Scientist: The target is a DUF4916 domain-containing protein from Bradyrhizobium sp.

Target sequence: MVCIPHMVGTLLWLCDGCTNNRNKGLGLAVAHKKGWLPDKDWTAIQRLVPIPCVDLLLTRRLPGGGLDVGLILREAPLEGQRWCLVGGRVLLNESSREAIKRQIFETLGRGVRCILPRKPEPLLVAEYFSVKRPRSLFDPRQHAIALTFSVEVKGTMKAQGEALDFRWFDSQSLLPSASFGFGQKKVVQECIRRLLDLN

Starting nanobody, numbered sequentially: QVQLVESGGGLVQAGGSLRLSCAASGSDFSRLNLGWYRQAPGKQREVVATSEKNGQTYYADSVKGRFTISRDNDKNTVDLQMNNLKPEDTADYYCRAFLGQKGKRGKLYWGQGTQVTVSS

Structure prediction before any mutation:
């Protein structure tokens, strides 16, 4: 039996039948975790506590030593269509490595191969506040604390889910700030600077 | 495929009210992230208010406290109640729907727009 790996599921009823109370033989435990909270409860949590996220600067190396960064076009709250980092919430009991892979799969499909160490480390932490603050990043949906990683990827990027499009951009020729959602041009620039410093 | 039809625009004096309505057809309405956008002459289109499929609503600072977005999943409508209108609110108003699709590219749909003019 091929189980769907440990996703937070969408089930709203308790799996109580085995303990009656054991349904582990069904192979759905991870999917159940993703759905353990009703949308109402999840939305309430999003309003009440800071939300840990992973954000991903996707990279590829070019012949001749150039570096491209990959971004998605999506609907950004209160901004319309903007270029953004791939990313989103870390789920309950999900490691950063697992969240990185899940975000890439959900956003760009299964044809993407990630080059990740066993214990990835973020390049920076970016904070997005649910209210506008001077010199701060803004996300009206939530107070997000985003562990921001560079992730070298290969294969085929197939924009899906929340993504309207995916494109590679020359790291030396980014679009104007107004083209980015959540103020992310600054985040992308700092990630590129740190990535190049590490080499 | 989603089709969006706006109505309710018109001419109103400053301080007055209008209610815009957007009727949606063609897709499961409850899965749509919905919004109202506006574009004043010579300016870029901007977001006014959004109604996300999870029930959350968001407002541009310029309209908070004056405008209210509401959705009705039974009638397949998203409305914008606009109170205490100002000349600065004069614009073409557009309904927008976003459908996130598993395994497929997300899709945006736009209405044709309805004109709102606020006279001083």
């Amino acid at each position: 039996m091929v189980c769907i790996p440990h996703m937070v599921g969408t089930l709203l009823w308790l799996c109580d039948g085995c303990t009656n109370n054991r349904n582990k033989g069904l192979g759905l435990a991870v999917a159940h975790k993703k759905g353990w909270l009703p949308d109402k409860d999840w939305t309430a949590i999003q309003r009440l506590v800071p939300i840990p996220c992973v954000d991903l600067l996707l990279t590829r190396r070019l012949p001749g030593g150039g570096l491209d960064v990959g971004l998605i076009l999506r609907e950004a709250p209160l901004e319309g269509q903007r270029w953004c980092l791939v990313g989103g919430r870390v789920l309950l009991n999900e490691s950063s490595r697992e969240a990185i892979k899940r975000q890439i799969f959900e956003t760009l499909g299964r044809g993407v191969r990630c080059i990740l160490p066993r214990k990835p480390e973020p390049l920076l932490v970016a904070e997005y506040f649910s209210v506008k603050r001077p010199r701060s990043l803004f996300d009206p949906r939530q107070h997000a604390i985003a562990l921001t990683f560079s992730v070298e990827v290969k294969g085929t990027m197939k924009a899906q889910g929340e993504a309207l499009d995916f494109r590679w951009f020359d790291s030396q020729s980014l679009l104007p700030s107004a083209s980015f959602g959540f103020g992310q041009k600054k985040v992308v620039q700092e990630c590129i600077r740190r990535l190049l410093d590490l080499n | 495929q989603v089709q969006l039809v706006e109505s309710g625009g018109g001419l109103v004096q400053a301080g007055g009210s209008l209610r815009l309505s957007c009727a949606a057809s063609g897709s499961d309405f409850s899965r749509l992230n919905l919004g109202w956008y506006r574009q004043a002459p010579g300016k870029q289109r901007e977001v006014v208010a959004t109604s996300e499929k999870n029930g959350q609503t968001y407002y541009a600072d310029s309209v908070k406290g004056r405008f209210t977005i509401s959705r009705d999943n039974d009638k397949n409508t998203v409305d914008l109640q606009m109170n205490n209108l100002k000349p600065e609110d004069t614009a073409d108003y557009y309904c927008r729907a976003f459908l996130g699709q598993k395994g497929k590219r997300g899709k945006l749909y736009w209405g044709q727009g309805t004109q709102v003019t606020v006279s001083s």

All structures and binding outcomes here are computed predictions, not measurements.

What does G106H+L108I do? In the binder's CDR3, Gly106 makes a backbone hydrogen bond with the target's Ala163, and Leu108 rests against target Glu75 and Gln81.

Colleague: Predicted binding is sharply reduced, so the starting design stays. No reliable pose emerges. Histidine may be too bulky where the two backbones meet, though isoleucine could also contribute.

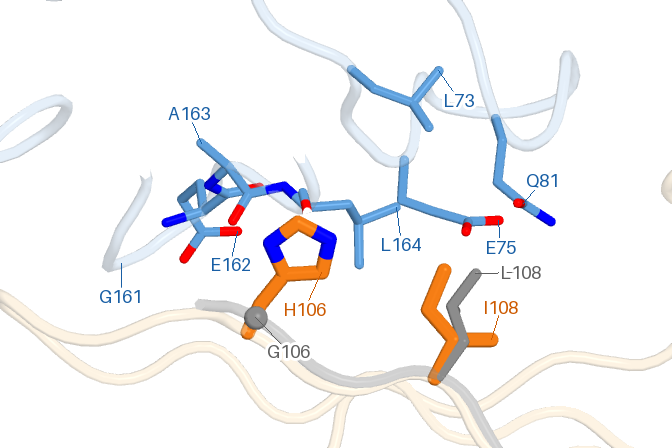
G106H+L108I overlaid on the starting pose near target Glu75, Gln81 and Ala163, with old side chains gray, new ones orange and target residues blue. Dashes in these pictures mark polar contacts in a single prediction; the text counts only contacts that most of the models share.

Scientist: And N54D+Y58L, in CDR2? Asn54 grazes target Thr43, while Tyr58 lies against target Leu78, Pro140 and Arg141.

Colleague: The pair is predicted to strengthen binding and becomes the best design so far. Asp54 meets target Asp39, and its backbone hydrogen-bonds to Thr43. Leu58 keeps tyrosine's partners, while binder Gln56 moves from Thr43 to bond with Arg141's backbone. The smaller leucine may let CDR2 settle against this largely nonpolar patch, but neither edit is isolated.

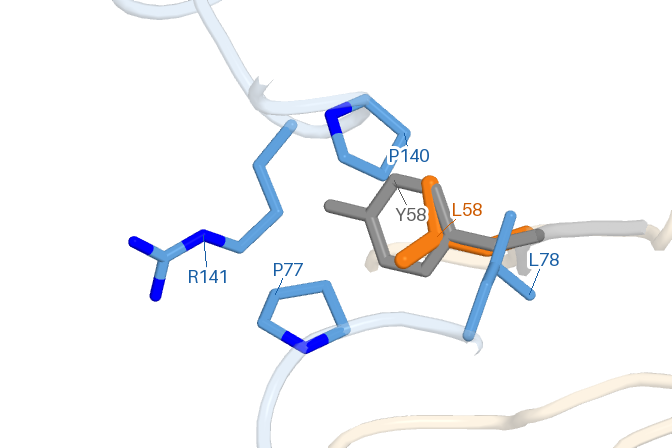
Y58L beside target Leu78, Pro140 and Arg141.

Scientist: What about D54N+L108R? Asp54 sits on the target helix at Asp39 and Thr43, and Leu108 touches target Glu75, Gln81 and Leu164.

Colleague: Predicted binding is reduced, and neither edit is kept. Asn54 preserves aspartate's contacts. Arg108 hydrogen-bonds to Gln81 but leaves Glu75 and Leu164, so lost nonpolar packing may be the cost.

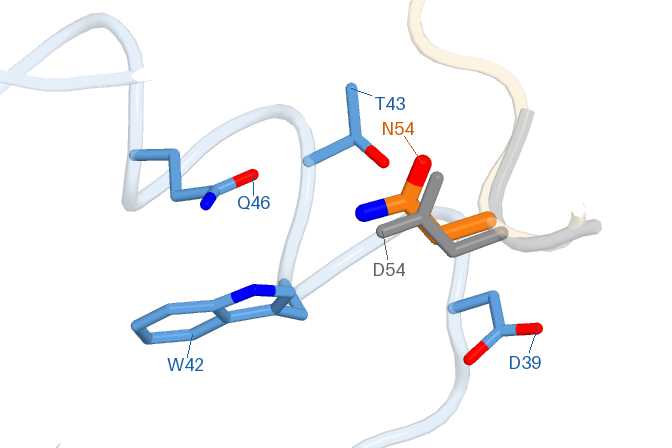
D54N beside target Asp39 and Thr43.

Scientist: Suppose that edit to Leu108 comes as Y59F+L108R? Tyr59, in CDR2, only brushes target Leu78.

Colleague: This is predicted to weaken binding greatly, so it is dropped. Phe59 remains peripheral, and Arg108 bonds to Gln81, this time retaining Leu164. Binder Val47 loses target Glu79. Two losses suggest arginine suits position 108 poorly, though the contacts don't explain this one's size.

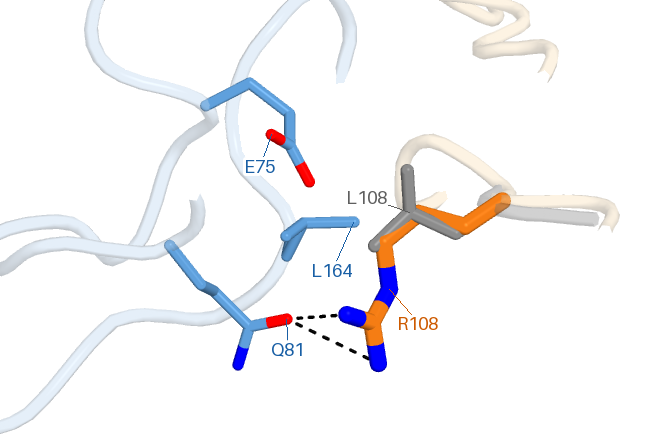
L108R among target Glu75, Gln81 and Leu164.

Scientist: How does L58Y+R105K fare? Leu58 occupies the target's Leu78 patch. Arg105, in CDR3, touches target Ala159, hydrogen-bonds to Leu164's backbone and forms a salt bridge with Asp165.

Colleague: Predicted binding is reduced, leaving the best design so far in place. Lys105 keeps the salt bridge but not the hydrogen bond, perhaps because it lacks arginine's broad array of donors. Tyr58 touches the same patch, yet binder Asp54 and Gln56 lose their hydrogen bonds. Either edit could be responsible.

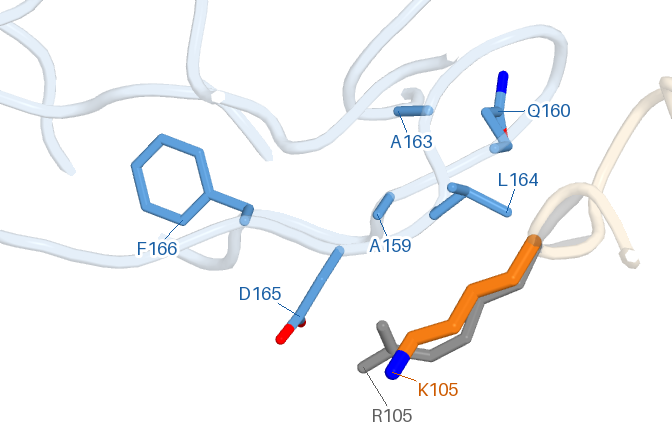
R105K near target Ala159, Leu164 and Asp165.

Scientist: What happens with G100Y+R105N? Gly100, in CDR3, hardly reaches target Gly161, while Arg105 holds Leu164 and Asp165.

Colleague: The variant is predicted to weaken binding and is set aside. Tyr100 gains contact with Gly161 and Glu162. Asn105 keeps the bond to Leu164's backbone but, being neutral, cannot form the salt bridge, which may outweigh that gain.

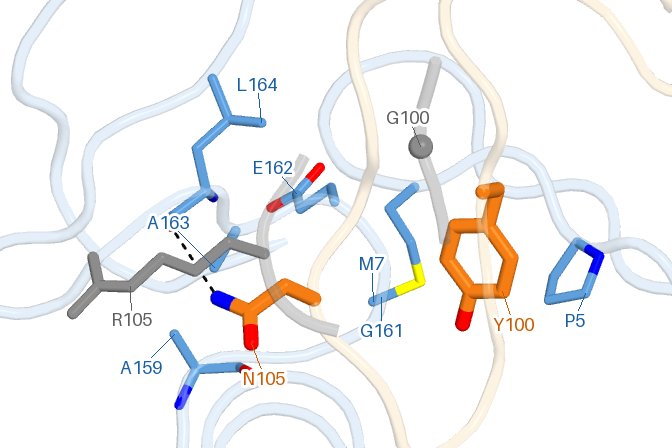
G100Y+R105N near target Gly161, Glu162 and Leu164.

Scientist: And N33K+R105G? Asn33, in CDR1, has no consistent target contact, unlike Arg105 with its salt bridge to Asp165.

Colleague: Predicted binding is reduced, so both are discarded. Lys33 pairs with target Glu162 but also approaches the positive Arg74, and repulsion may offset the attraction. Gly105, with no side chain, gives up arginine's bonds and merely skims the target.

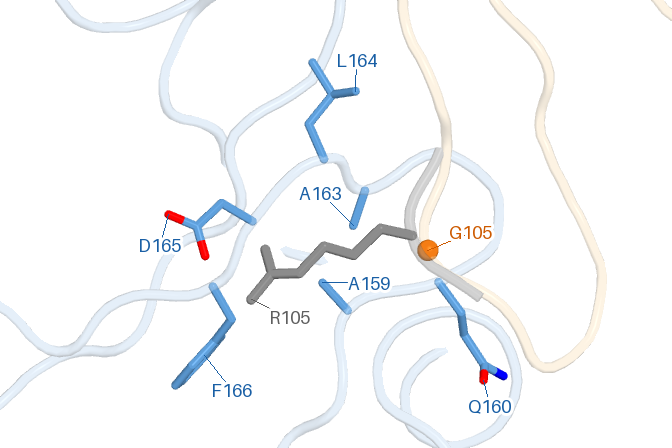
R105G near target Ala159, Gln160 and Ala163.

Scientist: What of K104L+G106S? These CDR3 residues bond backbone to backbone with the target, Lys104 with Gly161 and Gly106 with Ala163.

Colleague: Together they are predicted to weaken binding, and they go no further. Both bonds disappear, although Ser106 finds Gly161's backbone. Binder Arg105 also loses its bond to Leu164. Side-chain edits can evidently disturb backbone pairing, probably by shifting the loop.

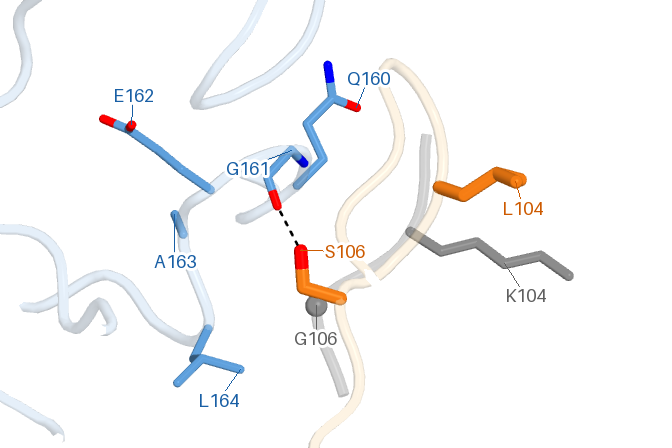
K104L+G106S beside target Gly161 and Ala163.

Scientist: Next is Y59H+G100A. Tyr59 is just within reach of target Leu78, as Gly100 is of Gly161.

Colleague: Predicted binding is improved, making this the best design so far. His59 stays marginal, while Ala100 nestles against Gly161 and Glu162. Its methyl group may add packing and stiffen the loop, though a contribution from histidine can't be excluded.

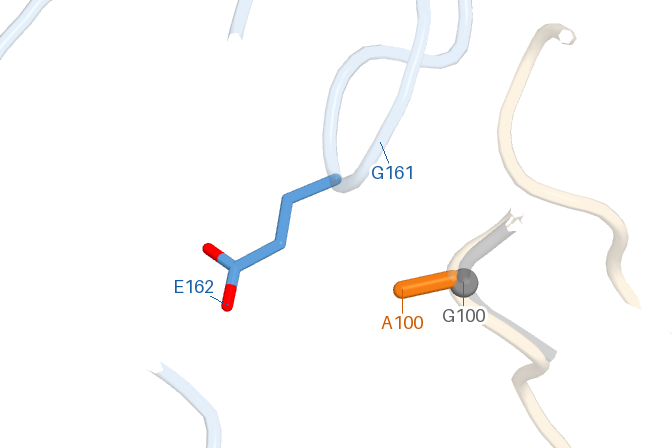
G100A beside target Gly161 and Glu162.

Scientist: Then H59R+L108M? His59 grazes target Leu78, and Leu108 contacts Glu75, Gln81 and Leu164.

Colleague: Predicted binding is reduced, so His59 and Leu108 stay. Arg59 adds no contact, and Met108 loses Leu164. Methionine is nonpolar too, so leucine's branched shape may matter here.

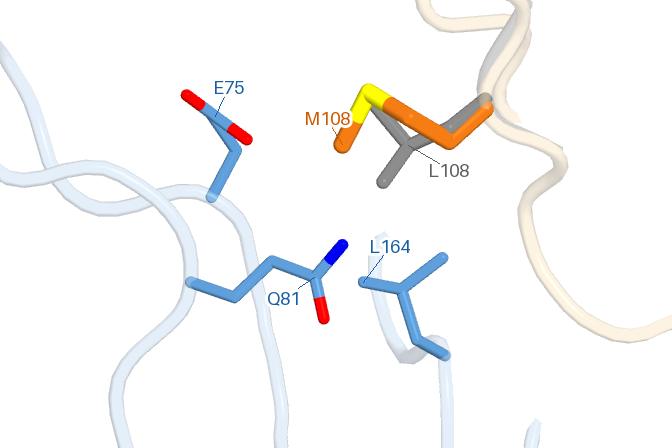
L108M among target Glu75, Gln81 and Leu164.

Scientist: What about two aromatics, L58F+R105F? Leu58 rests on target Leu78 and Pro140, while Arg105 bonds with Ala159, Leu164 and Asp165.

Colleague: They are predicted to weaken binding severely and are rejected. There is no trustworthy pose to inspect. Phenylalanine cannot supply arginine's charge or side-chain hydrogen bonds, and a ring at 58 may crowd CDR2.

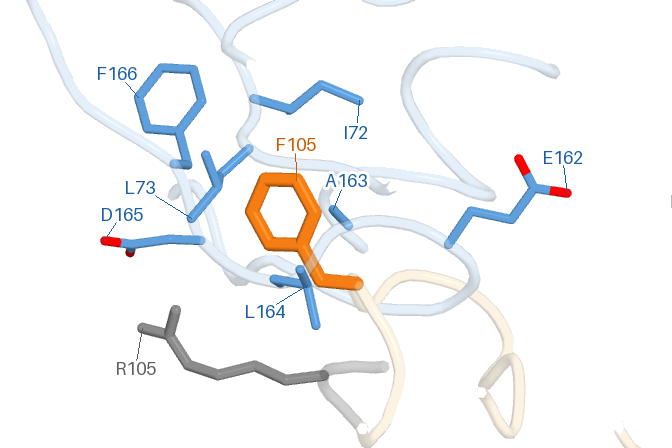
R105F overlaid on the earlier design's pose near target Leu164 and Asp165.

Scientist: And L58V+L108Q? The first leucine lies on target Leu78 and Pro140, the second on Glu75, Gln81 and Leu164.

Colleague: Predicted binding is greatly reduced, and both leucines remain. Val58 still reaches its patch, plus Arg141. Gln108 retains only a hydrogen bond to Gln81, and binder Gly106 loses a backbone bond with Gly161. A polar group again seems a poor substitute at 108, although valine may share the blame.

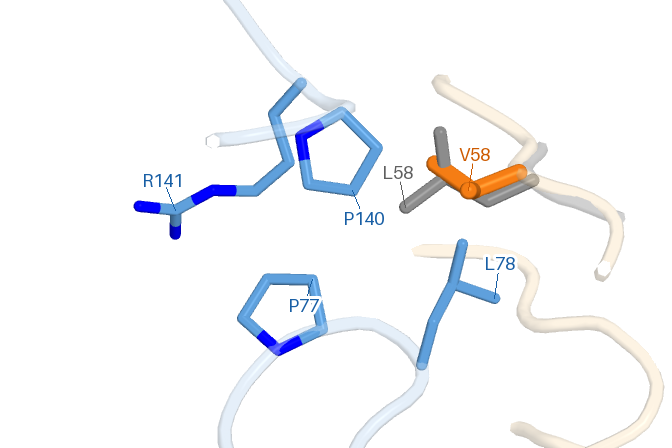
L58V beside target Leu78, Pro140 and Arg141.

Scientist: How about F98Y+G106A, both in CDR3? Phe98 lies against target Glu75, Glu162 and Leu164, and Gly106 pairs with the backbones of Gly161 and Ala163.

Colleague: This is predicted to strengthen binding, and it takes over as the best design so far. Tyr98 hydrogen-bonds to the backbones of Glu75 and Glu162 while its ring stays on Leu164. Ala106 keeps the Ala163 bond, loses the Gly161 one, and packs against Glu162 and Leu164. Binder Tyr37 also gains a bond to Gln81. The added hydroxyl and methyl plausibly fill small gaps, but their effects can't be separated.

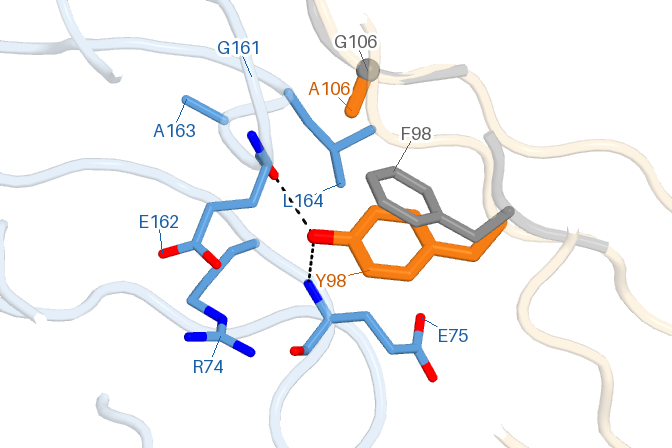
F98Y+G106A among target Glu75, Glu162, Ala163 and Leu164.

Scientist: What does D54T+Q101N do? Asp54 touches target Asp39 and bonds through its backbone to Thr43. Gln101, in CDR3, pairs backbones with target Gly161.

Colleague: Predicted binding is essentially unchanged, so the edits aren't adopted. Thr54 and Asn101 reproduce those contacts. Both hydrogen bonds use the binder's backbone, which probably explains the tolerance.

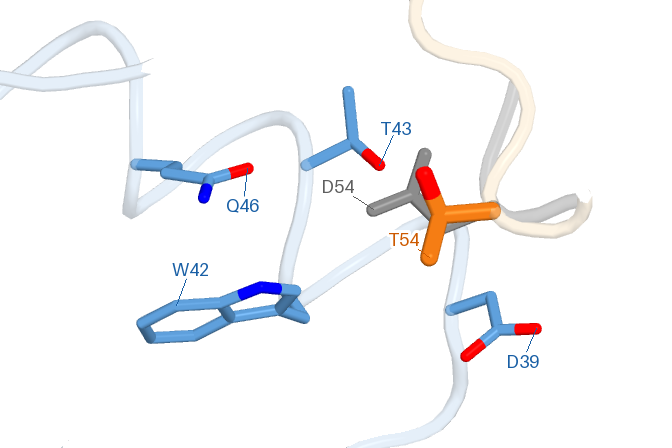
D54T beside target Asp39 and Thr43.

Scientist: And R96Y+Y98F? Arg96, in CDR3, forms a salt bridge with target Glu75, and Tyr98 bonds to the backbones of Glu75 and Glu162.

Colleague: Predicted binding is drastically reduced, and the variant is abandoned. No dependable pose is found. The edits remove both the positive charge and the hydroxyl facing Glu75. Since earlier designs dock with Phe98, losing Arg96 is the likelier cause.

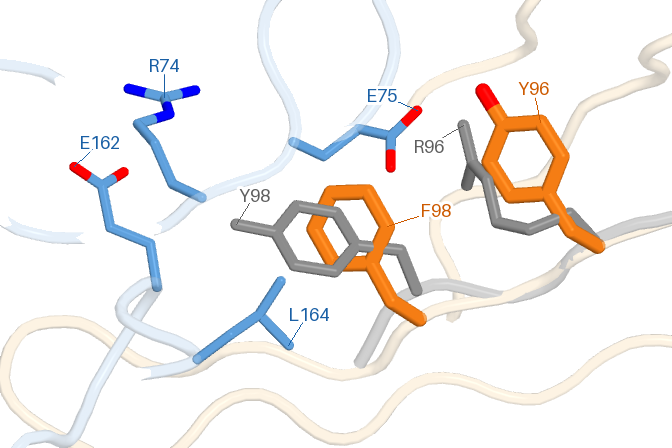
R96Y+Y98F overlaid on the earlier design's pose near target Glu75 and Glu162.

Scientist: What about H59I+A106Y? His59 skims target Leu78, while Ala106 touches Glu162 and Leu164 and bonds with Ala163.

Colleague: That is predicted to weaken binding substantially, so neither is retained. Ile59 stays peripheral. Tyr106 packs against all three residues but loses the backbone bond, and binder Tyr98 loses both its hydrogen bonds. A new salt bridge from binder Lys102 to target Glu106 doesn't compensate. The large ring probably pries CDR3 out of position.

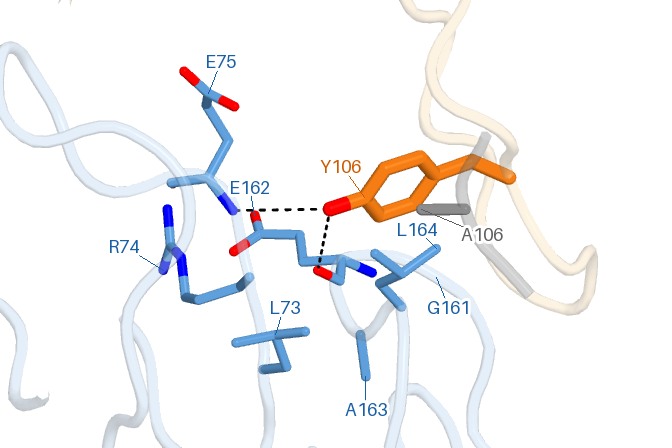
A106Y beside target Glu162, Ala163 and Leu164.

Scientist: And L58F+R105V? Leu58 contacts target Leu78 and Pro140, and Arg105 binds Leu164's backbone and Asp165.

Colleague: Predicted binding is strongly reduced, with no credible pose, and the variant is dropped. Valine cannot replace arginine's polar bonds. However, both variants containing Phe58 lack a reliable pose, whereas the one with Gly105 docks, so the ring may contribute too.

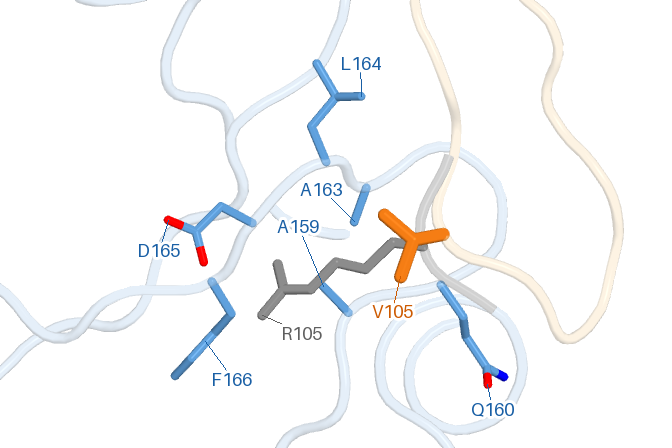
R105V near target Leu164 and Asp165.

Scientist: Which design is best overall?

Colleague: The one carrying N54D+Y58L+Y59H+F98Y+G100A+G106A. Its predicted binding is greatly improved over the start, and its modelled interface is confident.

Final sequence: QVQLVESGGGLVQAGGSLRLSCAASGSDFSRLNLGWYRQAPGKQREVVATSEKDGQTLHADSVKGRFTISRDNDKNTVDLQMNNLKPEDTADYYCRAYLAQKGKRAKLYWGQGTQVTVSS

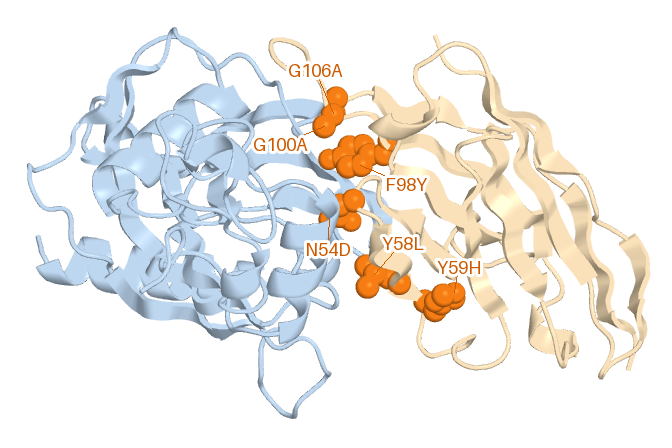
The final complex, with the target pale blue, the binder pale orange and side chains that differ from the start as orange spheres.

Scientist: So what does this target want from a binder?

Colleague: The predictions favor a CDR3 that pairs its backbone with target Gly161 and Ala163, through binder positions 101, 104 and 106. They favor arginines at 96 and 105 for target Glu75 and Asp165, tyrosine at 98 for backbone hydrogen bonds, alanines at 100 and 106 for close packing, and leucine at 108 against Gln81 and Leu164.

In CDR2, they favor leucine at 58 on target Leu78 and Pro140, with Gln56 bonding to Arg141's backbone. Position 54 accepts aspartate or threonine, and His59 contributes little direct contact. Framework residues Tyr37, Val47 and Asp61 complete the interface, meeting target Glu75, Leu78 and Lys132 respectively.

Because the edits come in pairs, single-position preferences remain inferences. Still, the predictions argue against replacing either arginine, putting rings at 58 or 106, or trading Leu108's packing for a polar contact.